Nanobody design against a UrcA family protein

The target is a UrcA family protein from Alphaproteobacteria.

Target sequence: MLVAAAVATSAVETWTAGDDGLTQRFAEDLRLATAAMTGPPLRATIAQIEPTSGGKWITTVTFRRAGRDIYVARCTRKERDLPQCAQRAAAAAERLLRKVR

Starting nanobody, numbered sequentially along the chain: QVQLVESGGGLVQPGGSLRLSCAASGFTISTALMGWYRQAPGKQRELVARFVIGIFTDYADSVKGRFTISGDNAKNTVYLQMNSLKPEDTAVYYCNAIVLGSSGSSRVDEYWGQGTQVTVSS

Modelled complex:
């Protein structure tokens, strides 16, 4: 018996400003980390990931609801640790979805 | 064609251990949100554990410290190691996968296995 599939939509809609490989990988990580979230629509805009002079990278995710910016998640890590930034941004999304009211 | 095939369920005494397996095909587990859910008779299906390999892992409070989700990318298989089992863990356990849809969309495809019975009985 084959697995039954269901098509769904995550509450978190992800947009990215960069087409470089690093930003695209981060966007995929954030989409996966938020894929099961439900609730009123929340838009996440991912800025192109930028280097620092200290060999780390800065991620910036801006969350919007109903046309307003409601939270900005910034995270600075070495490249190999950027998945931790996706986890932190996803945790922020979950808190924002729980605080509807 | 996506397939999720669970195995490893059975009857075990309280305090015992079981390891469930979920062999996935049709996608790569490292690119999906993988999870285990359970449903006891008369209850709603509930999350047990889920993870995206290398990014995050999440457990239900009732299983923290006792259950461990893990993956083997070479075998494309997800596991649930269940230790210190209690009668309250008795349920059908389901493997779940959420796979991203086309890039630039919030669409996801969700897949469920057929389930494997775990019975914890004194």
């Amino acid at each position: 018996m084959l697995v039954a599939a269901a098509v769904a939509t995550s509450a978190v809609e992800t947009w990215t400003a960069g087409d470089d490989g690093l930003t695209q990988r981060f966007a995929e990580d954030l989409r996966l980390a938020t894929a099961a979230m439900t609730g009123p629509p929340l838009r996440a805009t991912i800025a192109q990931i930028e280097p620092t002079s200290g060999g780390k990278w800065i991620t910036t995710v801006t969350f919007r609801r109903a046309g307003r910016d409601i939270y900005v998640a910034r995270c600075t890590r070495k490249e190999r640790d950027l998945p931790q930034c996706a986890q932190r941004a996803a945790a922020a999304a979950e808190r924002l979805l729980r605080k509807v009211r | 064609q996506v397939q999720l095939v669970e195995s490893g369920g059975g009857l075990v005494q309280p305090g015992g251990s079981l390891r469930l397996s979920c062999a996935a095909s049709g996608f790569t587990i490292s690119t999906a949100l993988m999870g285990w859910y359970r449903q006891a008779p008369g209850k709603q299906r509930e999350l047990v554990a889920r993870f995206v390999i290398g990014i995050f892992t999440d457990y239900a409070d009732s299983v923290k410290g006792r259950f461990t989700i893990s993956g083997d990318n070479a075998k494309n298989t997800v596991y649930l190691q269940m230790n210190s089992l209690k009668p309250e863990d008795t349920a059908v356990y389901y493997c779940n996968a959420i796979v991203l849809g086309s890039s630039g969309s919030s669409r996801v495809d969700e897949y469920w296995g057929q389930g494997t019975q775990v019975t914890v009985s004194s």

All structures and binding effects here are computed, not measured.

1. The first round makes V108M in the binder's CDR3, where Val108 packs on target Ala8 and pairs with its backbone. The predicted outcome for binding is no real change. Methionine keeps both contacts and reaches target Ala35, but backbone hydrogen bonds to target Ser10 and Arg31 disappear elsewhere, perhaps cancelling the gain. The starting design remains the current lead.

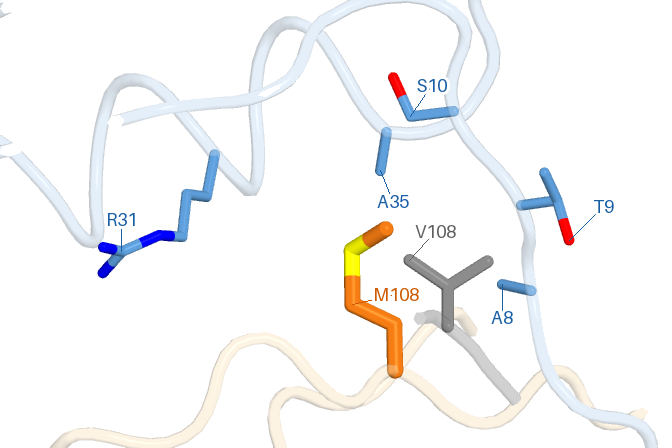
V108M near target Ala8 and Ala35, with the old side chain gray, the new one orange and target residues blue. Each close-up shows one of several predicted models, with close polar atoms joined by dashes; the text counts only contacts that most of the models share.

2. S106G/E110V changes CDR3 residues that pair with the backbone of target Ser10 and Ala6, respectively; Ser106 also rests against target Glu13. The pair is predicted to make little difference to binding and is dropped. The Glu13 contact and a nearby bond to target Arg31 go, but both pairings survive, plausibly because they need no particular side chain.

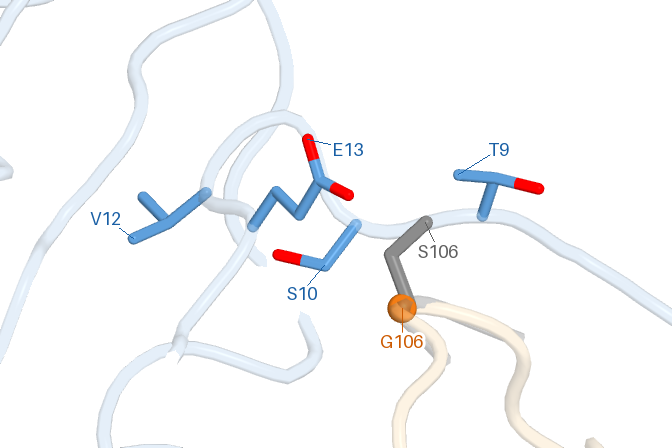
S106G near target Ser10 and Glu13.

3. R50G/D109S replaces CDR2's Arg50, which grazes target Ala36, and CDR3's Asp109, which grazes target Ala6 and Val7. If you make these edits, predicted binding falls sharply, and they are discarded. No reliable bound structure emerges. Such faint contacts do not explain the loss; either residue might support the binder's own shape.

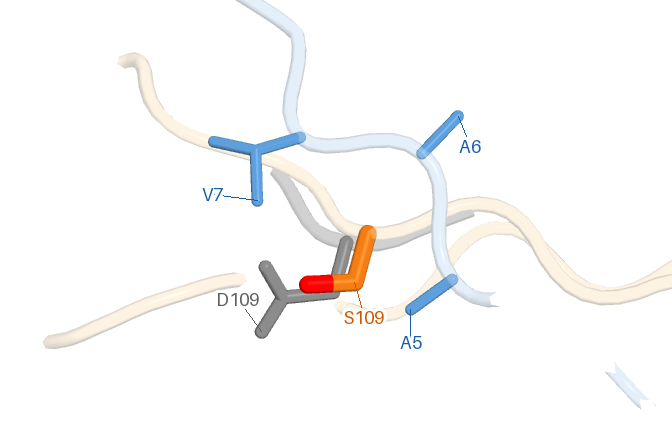
D109S beside target Ala5, Ala6 and Val7.

4. Next comes G101D/E110F in CDR3, where Gly101 lies just within reach of target Arg31 and Glu110 pairs with target Ala6. The computed outcome is a large decline, so neither edit stays. The binder finds no convincing placement. An aromatic ring may crowd the paired backbones, or the loop may tolerate aspartate poorly.

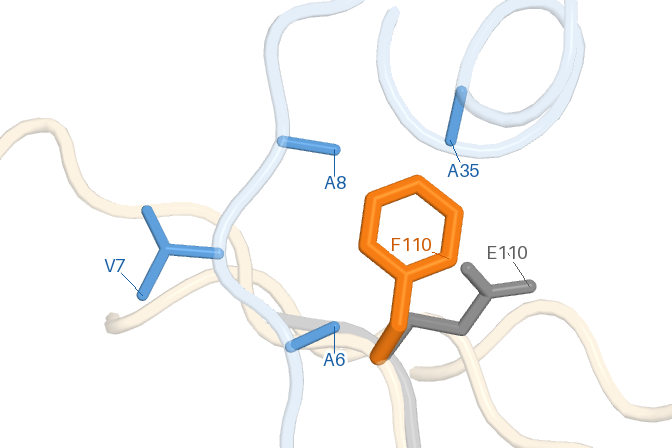
E110F laid onto the earlier design's pose, near target Ala6, Ala8 and Ala35.

5. S30N/I98L/E110V alters CDR1's Ser30, which has no steady target contact, CDR3's Ile98, which packs on target Ala36, and Glu110 again. The set is predicted to improve binding and becomes the current lead. Leu98 covers target Ala35 as well as Ala36, and Val110 adds packing to its pairing with target Ala6, while binder Val108 loses its packing on target Ala8. Asn30 stays uninvolved. Aliphatic side chains likely suit these alanines, though no edit is isolated and E110V brought no gain in round 2.

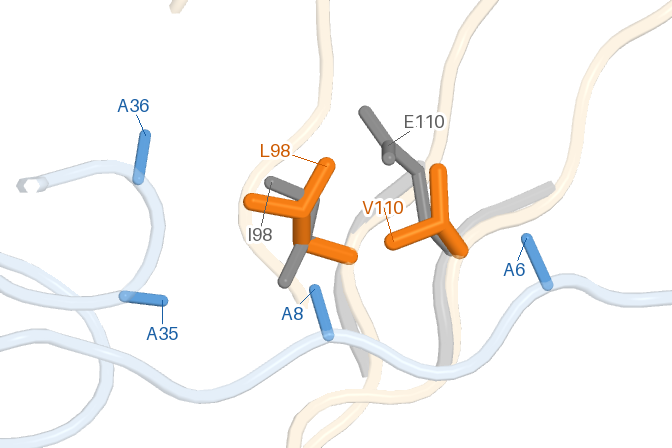
E110V/I98L among target Ala6, Ala8, Ala35 and Ala36.

6. F56L/L100G/S105G changes CDR2's Phe56, against target Ala33 and Gln87, and CDR3's Leu100, against target Arg31 and Leu32, plus Ser105, whose backbone bonds to Arg31. With these edits, modelled binding goes down steeply, and the current lead stands. Leu56 loses Gln87, Gly100 hardly reaches the helix, and Gly105 pairs with target Thr14 instead. Stripping away the leucine's hydrophobic packing is a plausible cause, though not separately tested.

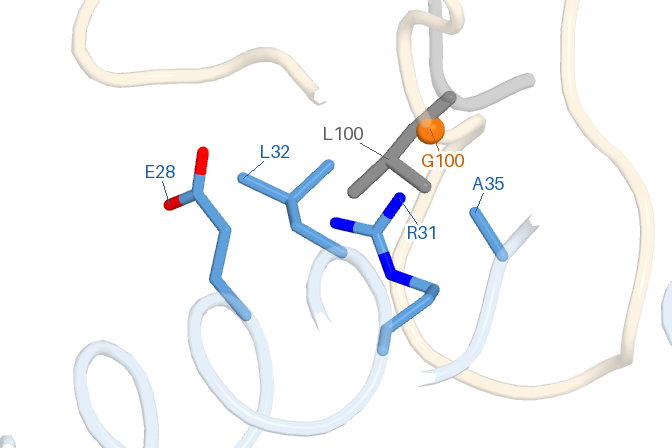
L100G facing target Glu28, Arg31, Leu32 and Ala35.

7. The binder receives S105K alone, replacing the serine whose backbone bonds to target Arg31. The expected outcome is essentially no change, and serine stays. Lysine packs along target Glu13, Thr14 and Trp15 but brings its positive charge close to Arg31, which loses bonds from binder positions 102 and 105. Gains and penalties may balance.

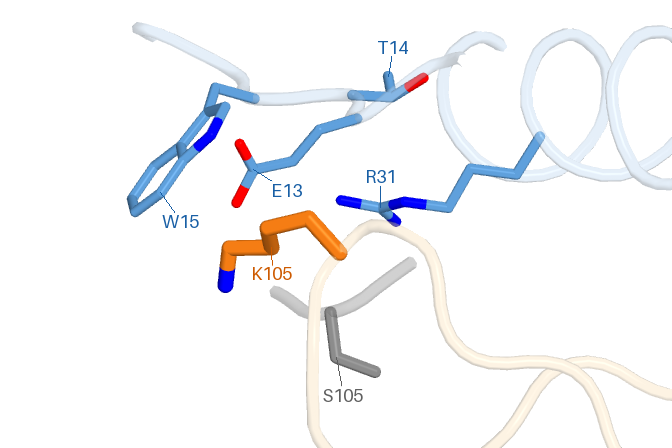
S105K near target Glu13, Thr14, Trp15 and Arg31.

8. S102W/V108M replaces CDR3's Ser102, backbone-bonded to target Arg31, and Val108, which now packs on target Ala35 while pairing with Ala8. The combination is expected to impair binding severely and is set aside. No dependable complex is predicted. V108M was neutral in the starting design, so suspicion falls on the tryptophan, whose bulk may distort the loop.

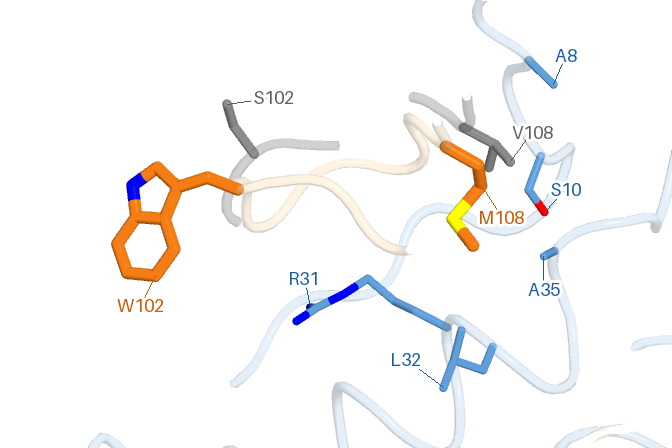
V108M/S102W with target Ala8, Ser10, Arg31 and Ala35.

9. D109Q/Y111R changes the end of CDR3, where Asp109 skims target Ala6 and Val7 and Tyr111 packs on target Ala5. If you make both edits, predicted binding drops heavily, so neither is kept. The binder's position becomes uncertain. Arginine may suit this nonpolar stretch poorly, but losing Asp109, as in round 3, could also be responsible.

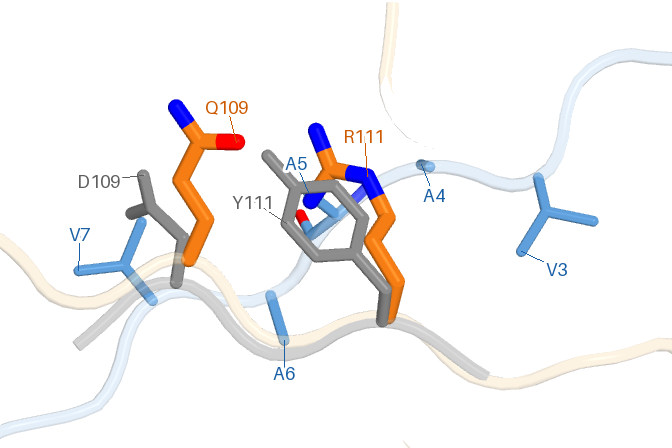
Y111R/D109Q laid onto the earlier design's pose, along target Val3 to Val7.

10. This round makes T31N/S102R/S106L. CDR1's Thr31 brushes target Leu32, while the backbones of binder Ser102 and Ser106 bond to target Arg31 and Ser10. The predicted outcome is a decline, and the set is dropped. Those contacts persist and Leu106 adds packing on target Thr9 and Glu13, but binder Val108 leaves target Ala35. The contacts offer no clear explanation, although Arg102 adds positive charge to a loop that holds an arginine.

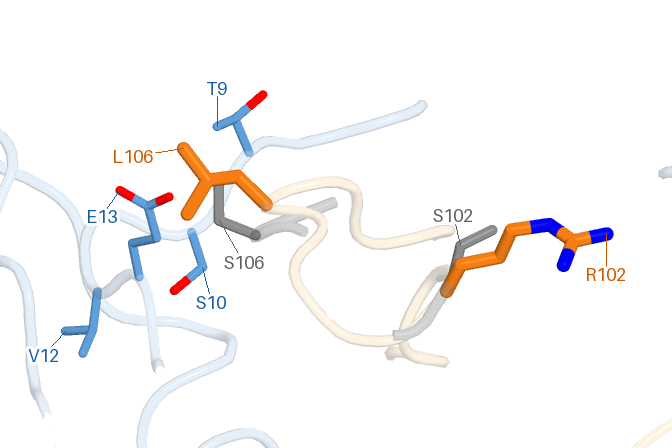
S106L/S102R with target Thr9, Ser10, Val12 and Glu13.

11. T31N/G101N revisits binder Thr31, at the edge of target Leu32, and replaces Gly101, whose backbone now bonds to target Arg31. The pair is predicted to improve binding and gives the new current lead. Asn31 lightly meets target Arg25 too, and Asn101 keeps its bond. Binder Gly104 takes over from Ser102 in bonding to Arg31, Ser105 bonds to target Thr14, and Leu100 reaches target Glu28, though Val108 loses target Ala35. The gain may come from a better-seated CDR3, but neither edit is tested alone.

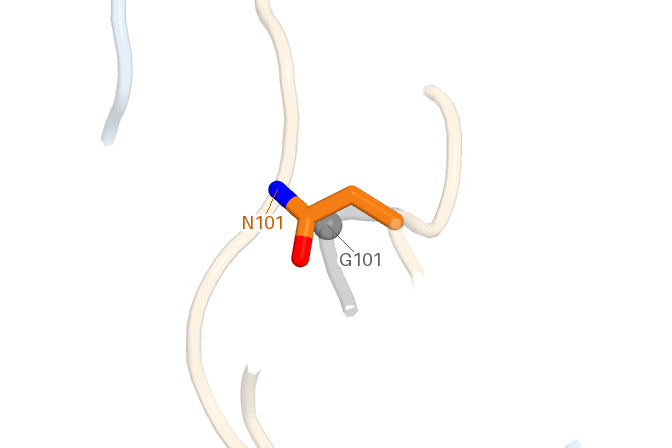
G101N, with no target residue close enough to be drawn.

12. N30S/I55V/V110A changes the uninvolved Asn30, CDR2's Ile55 against target Asp29 and Gln87, and Val110 against target Ala6 and Ala8. With these edits, computed binding stays about level, and the current lead is retained. Ser30's backbone bonds to target Arg25, Val55 keeps both neighbours, and Ala110 keeps only its backbone pairing. Binder Val108 regains target Ala35 while Leu33 loses target Ala36, so small gains and losses seem to offset.

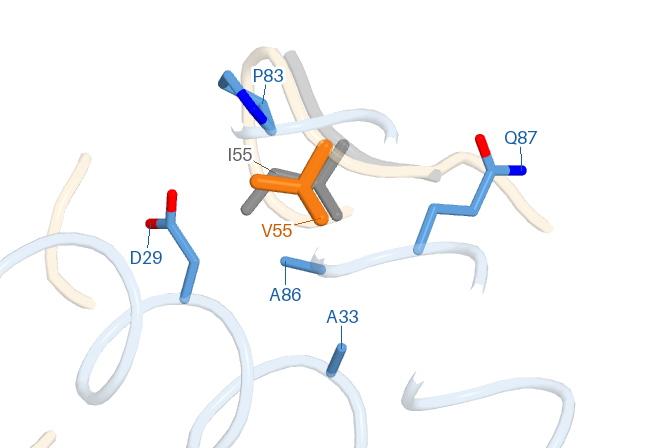
I55V near target Asp29, Ala86 and Gln87.

13. The next edits are N31E/L100I. Binder Asn31 lightly contacts target Arg25 and Leu32, and Leu100 lies across target Glu28, Arg31 and Leu32. The modelled outcome is a large decline, and both are rejected. Glu31 loses Arg25, Ile100 loses Glu28, and binder residues 101, 104 and 105 give up bonds to target Arg31 or Thr14. Isoleucine's branching near the backbone may unseat the loop, though the added negative charge could contribute.

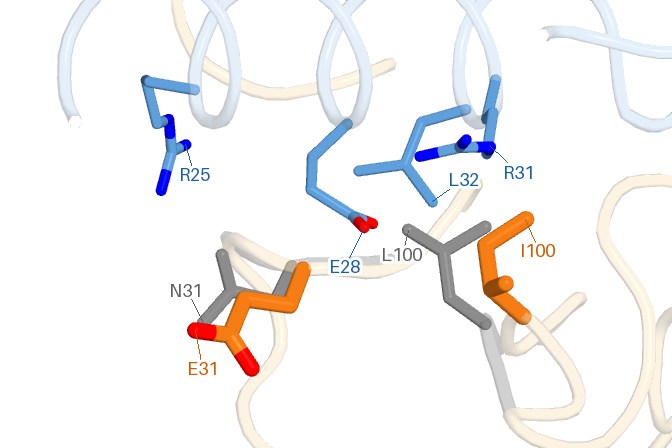
L100I/N31E facing target Arg25, Glu28, Arg31 and Leu32.

14. A32W/R107W replaces CDR1's Ala32, scarcely touching target Leu32, and CDR3's Arg107, which packs on target Val7 and bonds through its backbone to target Arg31. This is predicted to impair binding greatly and is not carried forward. No credible binding arrangement remains, perhaps because one or both tryptophans lack room.

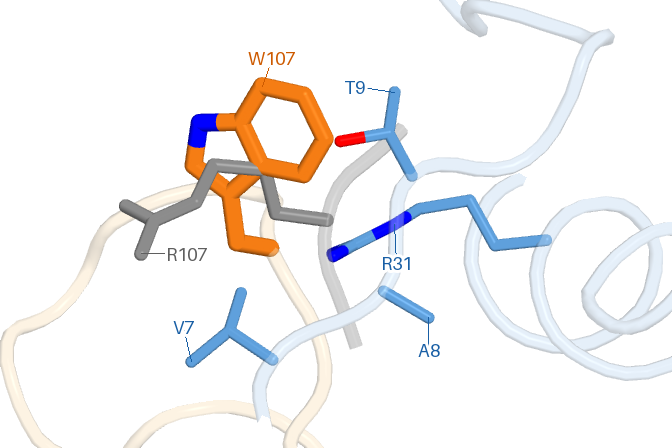
R107W laid onto the earlier design's pose, near target Val7, Thr9 and Arg31.

15. S106W/V110F changes the binder residues paired with target Ser10 and Ala6; Ser106 also packs on target Glu13, and Val110 on Ala6 and Ala8. If you make these edits, expected binding falls a long way, so the current lead holds. The complex cannot be placed reliably. As in round 4, a ring at position 110 may obstruct the pairing, and the tryptophan could do likewise.

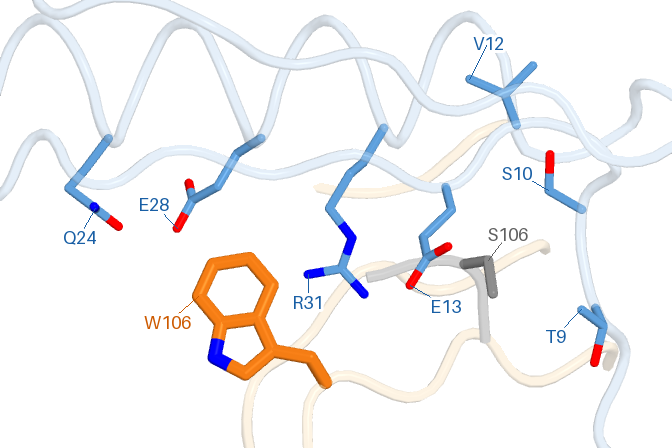
S106W laid onto the earlier design's pose, near target Ser10, Glu13, Glu28 and Arg31.

16. The binder receives G54E/I55T/L100F. In CDR2, Gly54 grazes target Pro83 and Ile55 packs on target Asp29 and Gln87; Leu100 covers target Glu28, Arg31 and Leu32. The predicted outcome is a steep decline, and all are discarded. No trustworthy complex results. Glutamate near the acidic Asp29, a more polar residue at 55 or excess bulk at 100 could each be responsible.

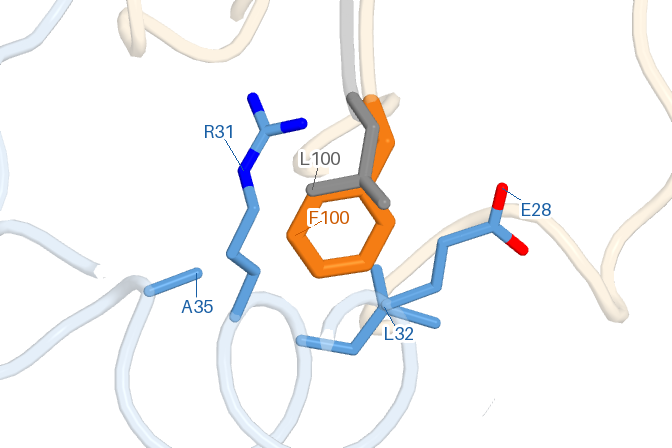
L100F laid onto the earlier design's pose, against target Glu28, Arg31, Leu32 and Ala35.

17. F56V changes only the CDR2 phenylalanine that rests on target Ala33 and Gln87. It is expected to improve binding and is kept. Valine holds both contacts, and binder Ile55 now packs on target Ala86 too. The compact side chain may let CDR2 settle closer to the helices; leucine, tried with other edits in round 6, did not keep Gln87.

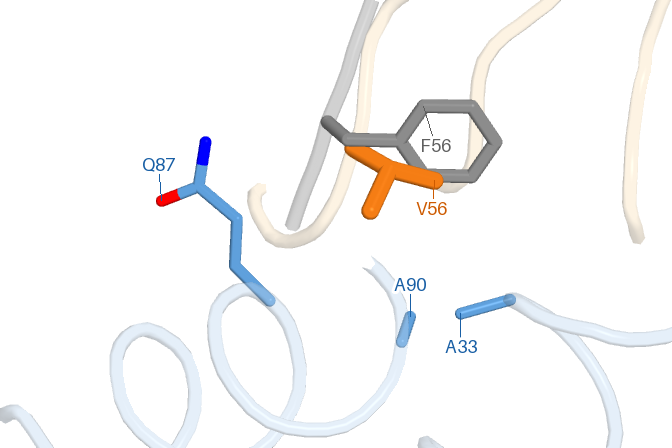
F56V near target Ala33, Gln87 and Ala90.

The best design overall carries S30N/T31N/F56V/I98L/G101N/E110V. It is predicted to bind far better than the start, with a confidently modelled interface.

Final sequence: QVQLVESGGGLVQPGGSLRLSCAASGFTINNALMGWYRQAPGKQRELVARFVIGIVTDYADSVKGRFTISGDNAKNTVYLQMNSLKPEDTAVYYCNALVLNSSGSSRVDVYWGQGTQVTVSS

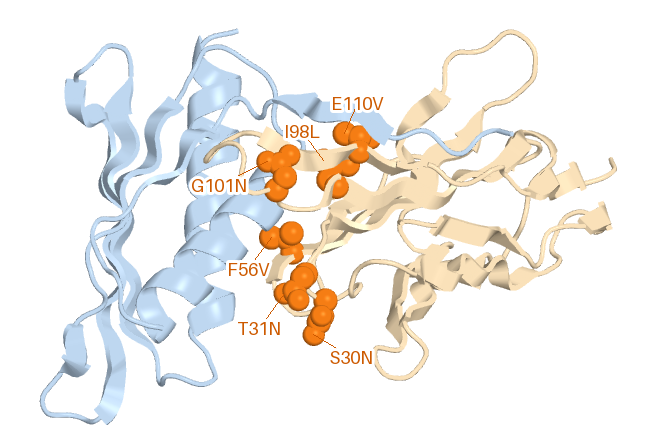
The final complex, with the target pale blue, the binder pale orange and side chains that differ from the start as orange spheres.

The predictions favor a CDR3 that runs alongside the target's N-terminal strand, pairing binder positions 106, 108 and 110 with target Ser10, Ala8 and Ala6. Small or aliphatic side chains fit here, with Tyr111 on target Ala5. The backbones of binder Asn101, Gly104 and Ser105 hold target Arg31, while binder Asn31 hydrogen-bonds to target Arg25.

On the helices, the predictions favor moderate hydrophobic side chains: binder Leu100 on target Glu28, Arg31 and Leu32, Leu98 on Ala35 and Ala36, Leu33 on Ala36, and Val52 on Leu32. In CDR2, Ile55 spans target Asp29, Pro83, Ala86 and Gln87, and Val56 meets target Ala33 and Gln87. Valine at 56 is the only gain traced to a single edit.

The predictions argue against introducing aromatic bulk at binder positions 32, 100, 102, 106, 107 and 110, adding acidic residues at 31, 54 or 101, and replacing Leu100 or Asp109. Each warning rests on combined edits, so the individual culprits remain uncertain.